Design review of a nanobody against a NifU family Fe-S cluster assembly protein

The target is the SUF system NifU family Fe-S cluster assembly protein from a Chloroflexota bacterium.

Target sequence: MRSGIGHLDEVDRYIVEDHCRNPRNIDPISDYNAEANIDNPFCGDEVTVQLRMEDDRVSAICVHGSGCAITQASASMMGELVEGKRHSEVANSATIMRRMLTEGQEPDADDADAIGDAISLRDVSRFPIRIKCALLAWATLEDAIESLGG

Starting nanobody, numbered sequentially along the chain: QVQLVESGGGSVQAGGSLRLSCAASGSTSSLGYFGWFRQAPGKEREGVAALLKDIGFTYYANSVKGRFTVSLDNAKNTVYLQMNSLKPEDTALYYCAASNRVSYRFLAPSVYDYWGQGTQVTVSA

Structure prediction before any mutation:
Amino acid sequence: MRSGIGHLDEVDRYIVEDHCRNPRNIDPISDYNAEANIDNPFCGDEVTVQLRMEDDRVSAICVHGSGCAITQASASMMGELVEGKRHSEVANSATIMRRMLTEGQEPDADDADAIGDAISLRDVSRFPIRIKCALLAWATLEDAIESLGG
Amino acid sequence: QVQLVESGGGSVQAGGSLRLSCAASGSTSSLGYFGWFRQAPGKEREGVAALLKDIGFTYYANSVKGRFTVSLDNAKNTVYLQMNSLKPEDTALYYCAASNRVSYRFLAPSVYDYWGQGTQVTVSA
């Protein structure tokens, strides 16, 4: 039986790879009311977000990420996580993601629940060049939501 | 489509052992992981053990750690749950479950797509 901390890196990678192979929330939505696109011209990573915000909730979201595996997986994890959530819950999750990735702060149990499968990206904080890959989807989401408020 | 069939349930006295089997058939190549769950009368279904197929990672509920072992025979597409040192509180209907997707919520029923019919385990004092 395997045990110990060393296997967490294997599980994190496995979940990241699954989100790349089986991206969530990629089906088009015809009635979106917000959208954004951000690309990184230096590495070619790109995220497109289309969403419908209703009554301060993300009632539907379509997310496409391309580029490195981290960008693709982060987009998929973000889309699945935020669907159905209030703007305040989305903002809280974004704050936790930024803290985890930029400050290397391990989320506690409540914070881990708030970011779902994105906890698998926690070790990206050790690779500064990849931090922007993991945050690109969240920046794109923020742009889309801000387009509604002006 | 995936079908899961459990076997190996039965009655044992406390301290005894049983091995449950879960034979998977159909489109099994895309499965990401397996879980074992149990439900006692009047209680909610609870996760017991999980196994991530490709890397062999296993996870256990605190109540069964050290007593139960989950394993996979890839050649037979069969997942096993070896249950040792059984206690009366282990009495339950045991279910095998599987999913195409992988999630950190290994013991949550909601993340599993496919379920077997269950096999009864009864542990007498």

All structures and binding effects described here are predicted by computation, not measured in a laboratory.

Step 1. Ser103Thr adds a methyl group to a CDR3 residue that hydrogen bonds to the target's Asp117. The mutation is predicted to be tolerated, with no clear gain, and the starting sequence remains the working design. Threonine keeps a hydroxyl, but the variant cannot be placed reliably enough to tell whether the bond survives.

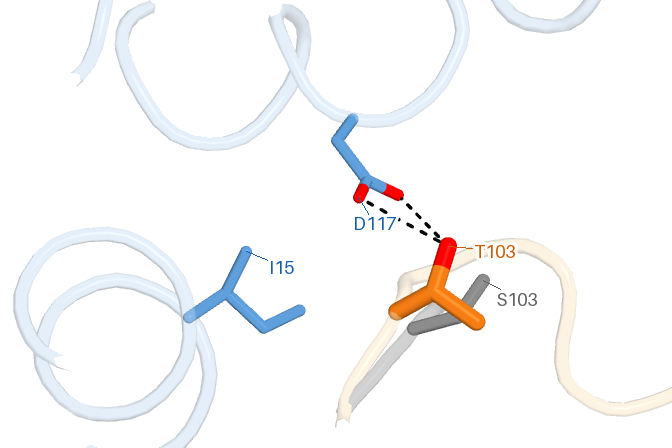
Ser103Thr beside the target's Ile15 and Asp117, with the old side chain gray, the new one orange and target residues blue. Each close-up shows one of several predicted models, with close polar atoms joined by dashes; some don't hold up in repeat predictions, and the text doesn't count them.

Step 2. Phe57Leu in CDR2 comes with Phe106Lys in CDR3. Phe57 rests against the target's Val11, which Phe106 only grazes. The variant is a poorer predicted binder and is dropped. Its position on the target is uncertain. Losing aromatic cover around Val11 may be the cost, though neither mutation can be singled out.

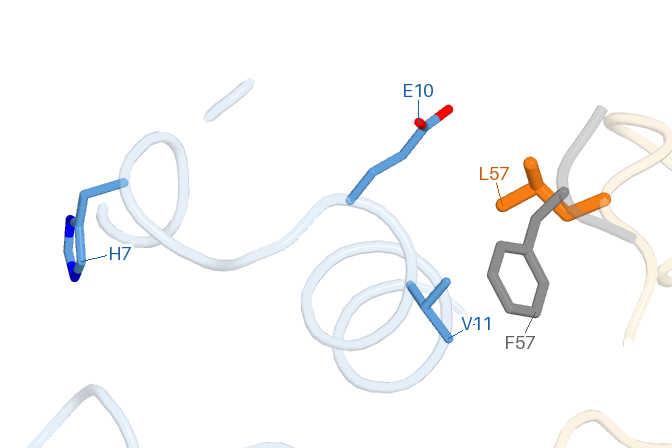
Phe57Leu with the target's His7, Glu10 and Val11.

Step 3. Val102Ala trims a CDR3 residue that touches the target's Tyr14, Ile15 and Asp18 and hydrogen bonds to Asp18 through its backbone. This is predicted to be advantageous, and it enters the working design. Alanine gives up Ile15, keeps the other contacts and adds a backbone hydrogen bond to the target's Arg24. The smaller side chain probably lets the loop settle closer.

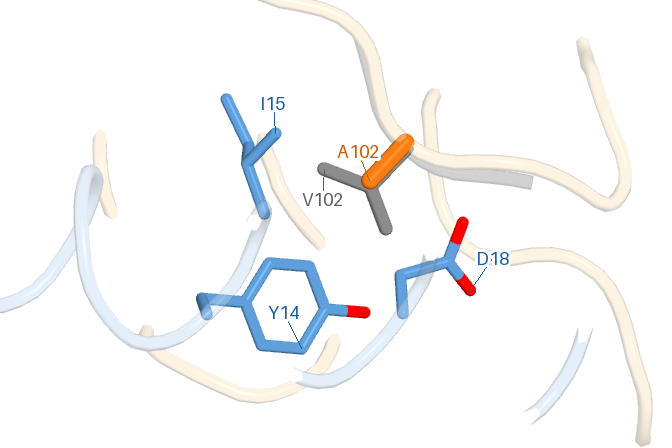
Val102Ala with the target's Tyr14, Ile15 and Asp18.

Step 4. Leu52Phe, Arg101Asp and Tyr104Phe are made together. In CDR2, Leu52 lies against the target's Tyr14. In CDR3, Arg101 touches the target's Arg24 and forms a salt bridge with Glu80. Tyr104 contacts the target's Leu8, Val11, Asp12, Ile15, Ile119 and Ser120, with hydrogen bonds to Asp12, Arg122 and, through its backbone, Asp117. The combination is predicted to be severely damaging and is discarded. No dependable pose emerges. Repulsion between the new aspartate and Glu80, crowding at Tyr14 and loss of the tyrosine hydroxyl could each contribute.

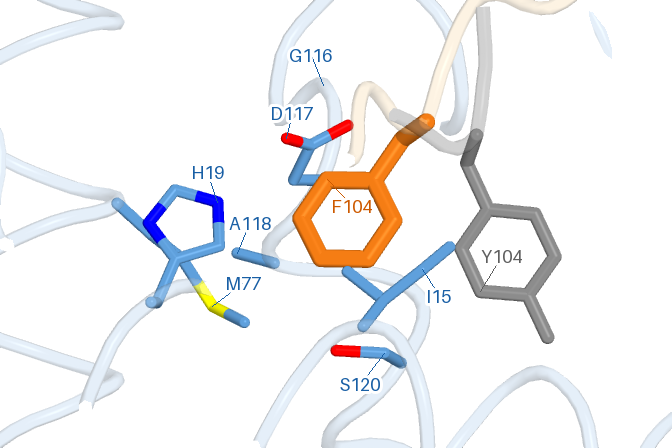
Tyr104Phe, overlaid on the earlier design's pose, with the target's Ile15, His19, Met77, Gly116, Asp117, Ala118 and Ser120.

Step 5. Arg101Ala, on its own, removes the side chain that pairs with the target's Glu80 and lies against the like-charged Arg24. The result is a far poorer predicted binder, so arginine stays. The variant has no trustworthy pose, but the long, positive side chain appears to matter despite the nearby charge. Arginines can stack against one another, which may help here.

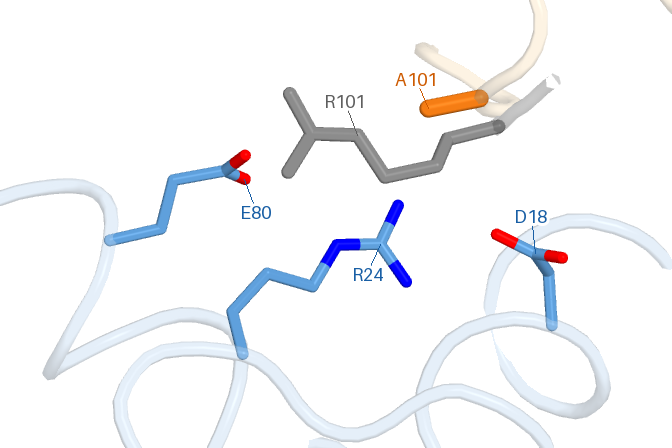
Arg101Ala with the target's Asp18, Arg24 and Glu80.

Step 6. Tyr104Ile replaces the ring that reaches from the target's Leu8 to Ser120 and hydrogen bonds to Asp12 and Arg122. Isoleucine is predicted to be advantageous and is carried forward. It touches the target's Ile15, Asp117 and Ile119 and keeps the backbone hydrogen bond to Asp117, while the bonds to Asp12 and Arg122 disappear. A compact hydrophobic group may fit between these helices more easily, without the cost of burying a hydroxyl.

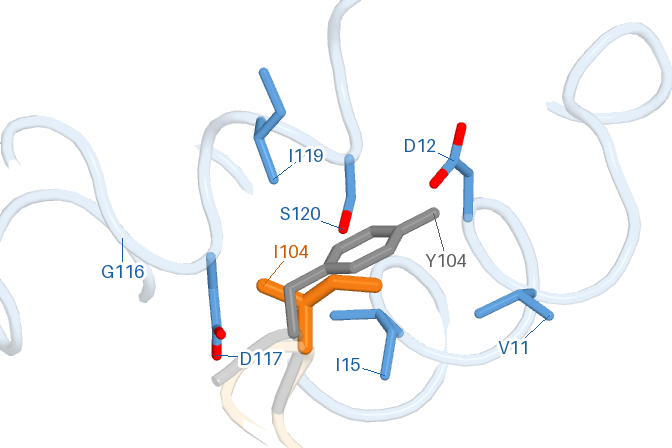
Tyr104Ile with the target's Val11, Asp12, Ile15, Gly116, Asp117, Ile119 and Ser120.

Step 7. Gly32Lys puts a long, positive side chain in CDR1, where glycine makes only glancing contact with the target's Tyr14. Predicted binding is about unchanged, and the working design keeps glycine. The lysine does form a salt bridge with the target's Asp18, but the gain may be offset by restraining and partly desolvating a flexible side chain.

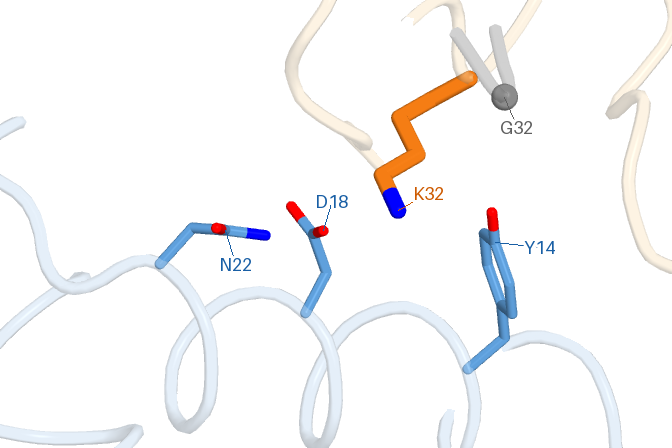
Gly32Lys with the target's Tyr14, Asp18 and Asn22.

Step 8. Arg105Gln and Ala108Lys both alter CDR3. Arg105 just brushes the target's Asp117, and Ala108 has no lasting contact. Together they give a better predicted binder, which becomes the working design. Gln105 lies against the target's Gly116 and hydrogen bonds to Asp117, while Lys108 forms a salt bridge with the target's Asp113. Ile104 also reaches the target's Ser120. The pair seems to match this acidic stretch better, though the credit cannot be divided.

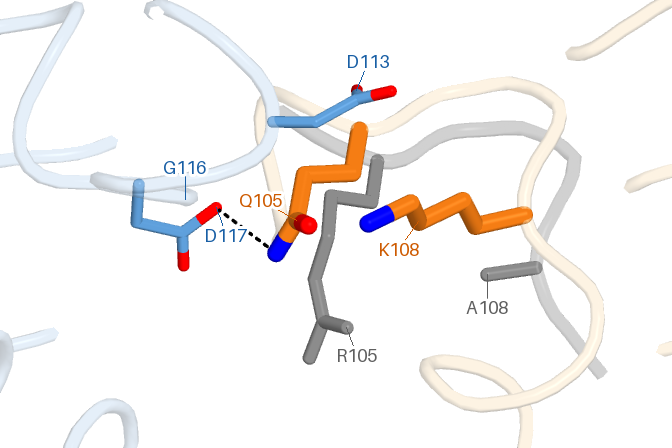
Arg105Gln and Ala108Lys with the target's Asp113, Gly116 and Asp117.

Step 9. Ile55Lys brings a charge to a CDR2 residue nestled against the target's Glu10, Val11 and Tyr14. The prediction is that it is severely damaging, and it is not kept. Lysine forms a salt bridge with Glu10 and still touches Tyr14, but loses Val11. Elsewhere, the binder's Asp54 and Gln105 lose their hydrogen bonds to the target's Tyr14 and Asp117. An exposed ion pair is probably a poor trade for snug hydrophobic contact.

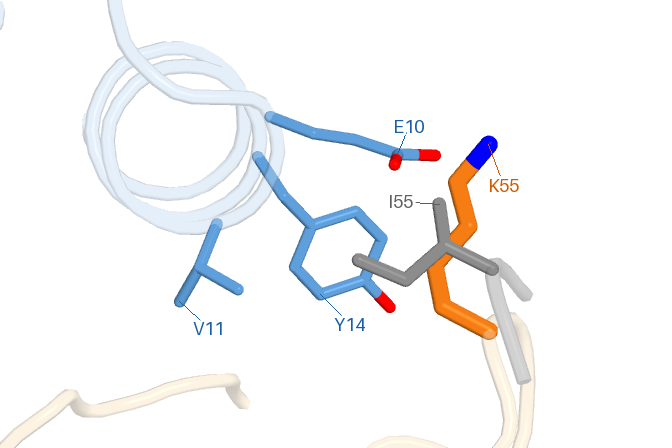
Ile55Lys with the target's Glu10, Val11 and Tyr14.

Step 10. Ser110Lys changes a CDR3 residue with no persistent target contact. It is predicted to be tolerated without benefit, so serine remains. Lysine finds no partner either, suggesting that added positive charge does little without an acid in reach.

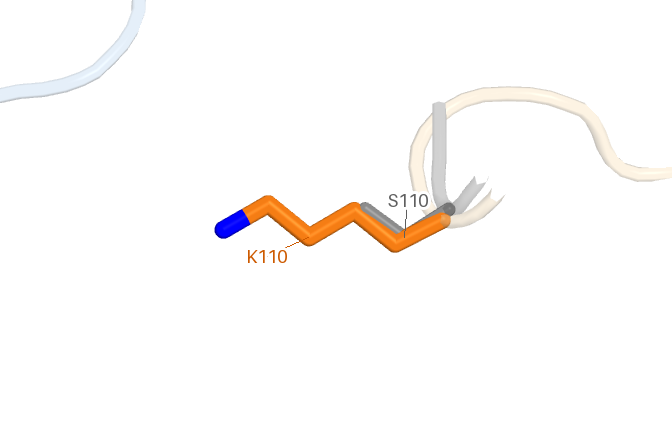
Ser110Lys, with no target residue near enough to be drawn.

Step 11. Tyr33Met in CDR1, Asp54Glu in CDR2 and Ser99Asn in CDR3 are combined. Only Asp54 engages the target steadily, touching Tyr14 and hydrogen bonding to it. The set is predicted to be advantageous and joins the working design. Glu54 keeps both interactions, while Met33 and Asn99 stay clear of the target. The contacts do not explain the gain, which may come from altered loop shape. Arg101 even loses its salt bridge to the target's Glu80, so that pairing is probably only part of the arginine's role.

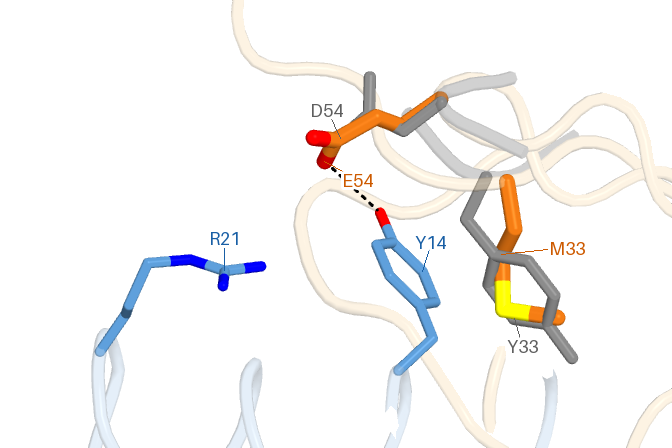
Asp54Glu and Tyr33Met with the target's Tyr14 and Arg21.

Step 12. Asp113Gln neutralizes the binder's own Asp113, a CDR3 residue without stable target contact. This yields a poorer predicted binder and is set aside. Glutamine makes no steady contact either, but the interface shifts. Ala102 loses its hold on the target's Asp18, although gains elsewhere include a salt bridge from Glu54 to the target's Arg21. The aspartate may support the conformation of CDR3.

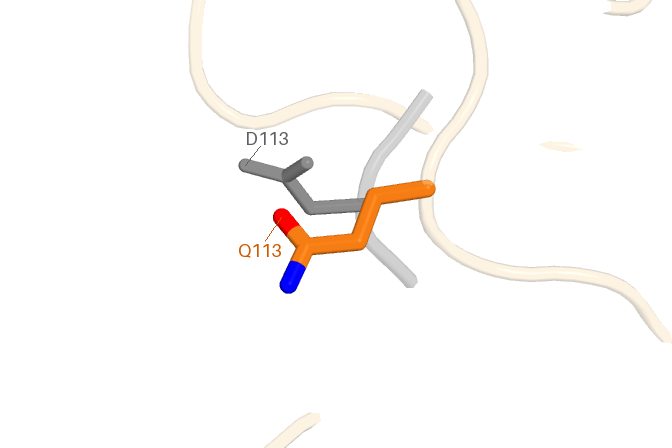
The binder's Asp113Gln, with no target residue in drawing range.

Step 13. Gly32Lys is tried on the current working design, where glycine still only skims the target's Tyr14. This time the variant is a better predicted binder, and it is adopted. Lysine again pairs with the target's Asp18, now close to the like-charged Arg21, while Gln105 loses its hydrogen bond to the target's Asp117. The same salt bridge brought no benefit in step 7, so its value may depend on the intervening mutations, some of which lie nearby.

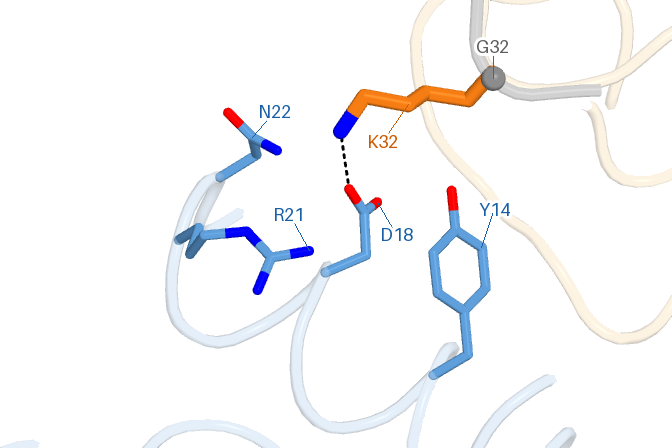
Gly32Lys with the target's Tyr14, Asp18, Arg21 and Asn22.

Step 14. Phe57Asn swaps the CDR2 ring that rests against the target's Val11 for a small amide. It is predicted to be damaging, and phenylalanine is retained. Asparagine still touches Val11, and Lys32 gains a backbone hydrogen bond to the target's Tyr14. A small polar group probably covers the valine less well than a ring does.

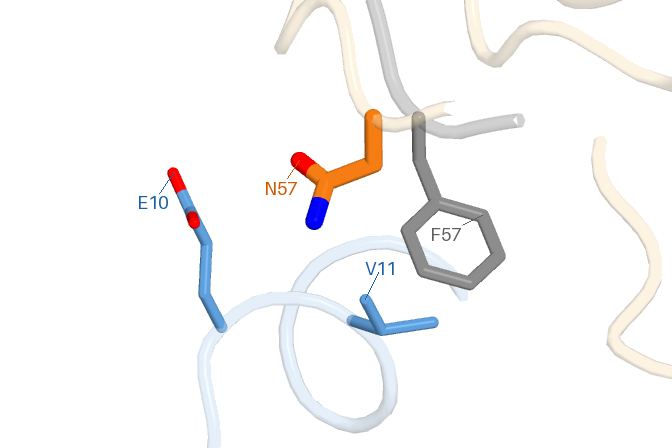
Phe57Asn with the target's Glu10 and Val11.

Step 15. Phe57Met puts a flexible hydrophobic chain in place of the same ring over the target's Val11. The variant is a much poorer predicted binder and is rejected. Methionine touches the target's Glu10 and Val11, but the neighboring Ile55 loses both. Hydrophobicity alone seems insufficient, and the rigid ring may also help position Ile55.

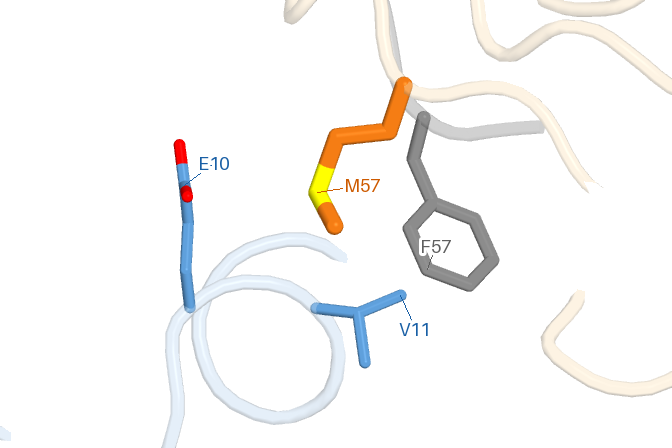
Phe57Met with the target's Glu10 and Val11.

The best design overall comes from step 13. It carries Gly32Lys, Tyr33Met, Asp54Glu, Ser99Asn, Val102Ala, Tyr104Ile, Arg105Gln and Ala108Lys. It is a far better predicted binder than the starting nanobody, and its interface is modelled with confidence.

Final sequence: QVQLVESGGGSVQAGGSLRLSCAASGSTSSLKMFGWFRQAPGKEREGVAALLKEIGFTYYANSVKGRFTVSLDNAKNTVYLQMNSLKPEDTALYYCAANNRASIQFLKPSVYDYWGQGTQVTVSA

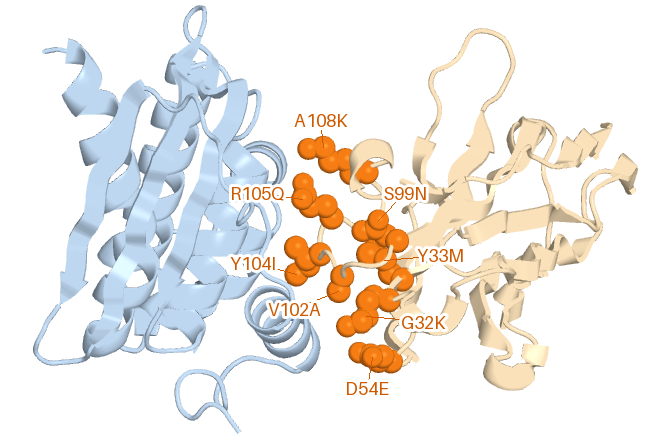
The whole final complex, with the target pale blue, the binder pale orange and side chains that differ from the start as orange spheres.

Against this target, the predictions favor hydrophobic cover on the helix bearing Val11 and Tyr14. CDR2 supplies it through Leu52, the branched Ile55 and the aromatic Phe57, with Glu54 hydrogen bonding to Tyr14. In CDR3 they favor a long, positive Arg101 beside the target's Arg24 and a small Ala102 whose backbone bonds to the target's Asp18 and Arg24. Ser103 offers a hydroxyl to the target's Asp117, and a compact, hydrophobic Ile104 sits against the target's Val11, Asp117 and Ile119.

Around this core, the predictions favor Lys32 facing the target's Asp18, though only in the later background, and Gln105 together with Lys108 along the target's Asp113 to Asp117. They argue against trading Ile55 for a charge, replacing the ring at 57, removing Arg101 or neutralizing the binder's Asp113. Positive charge with no partner in reach, as at position 110, brings no predicted gain.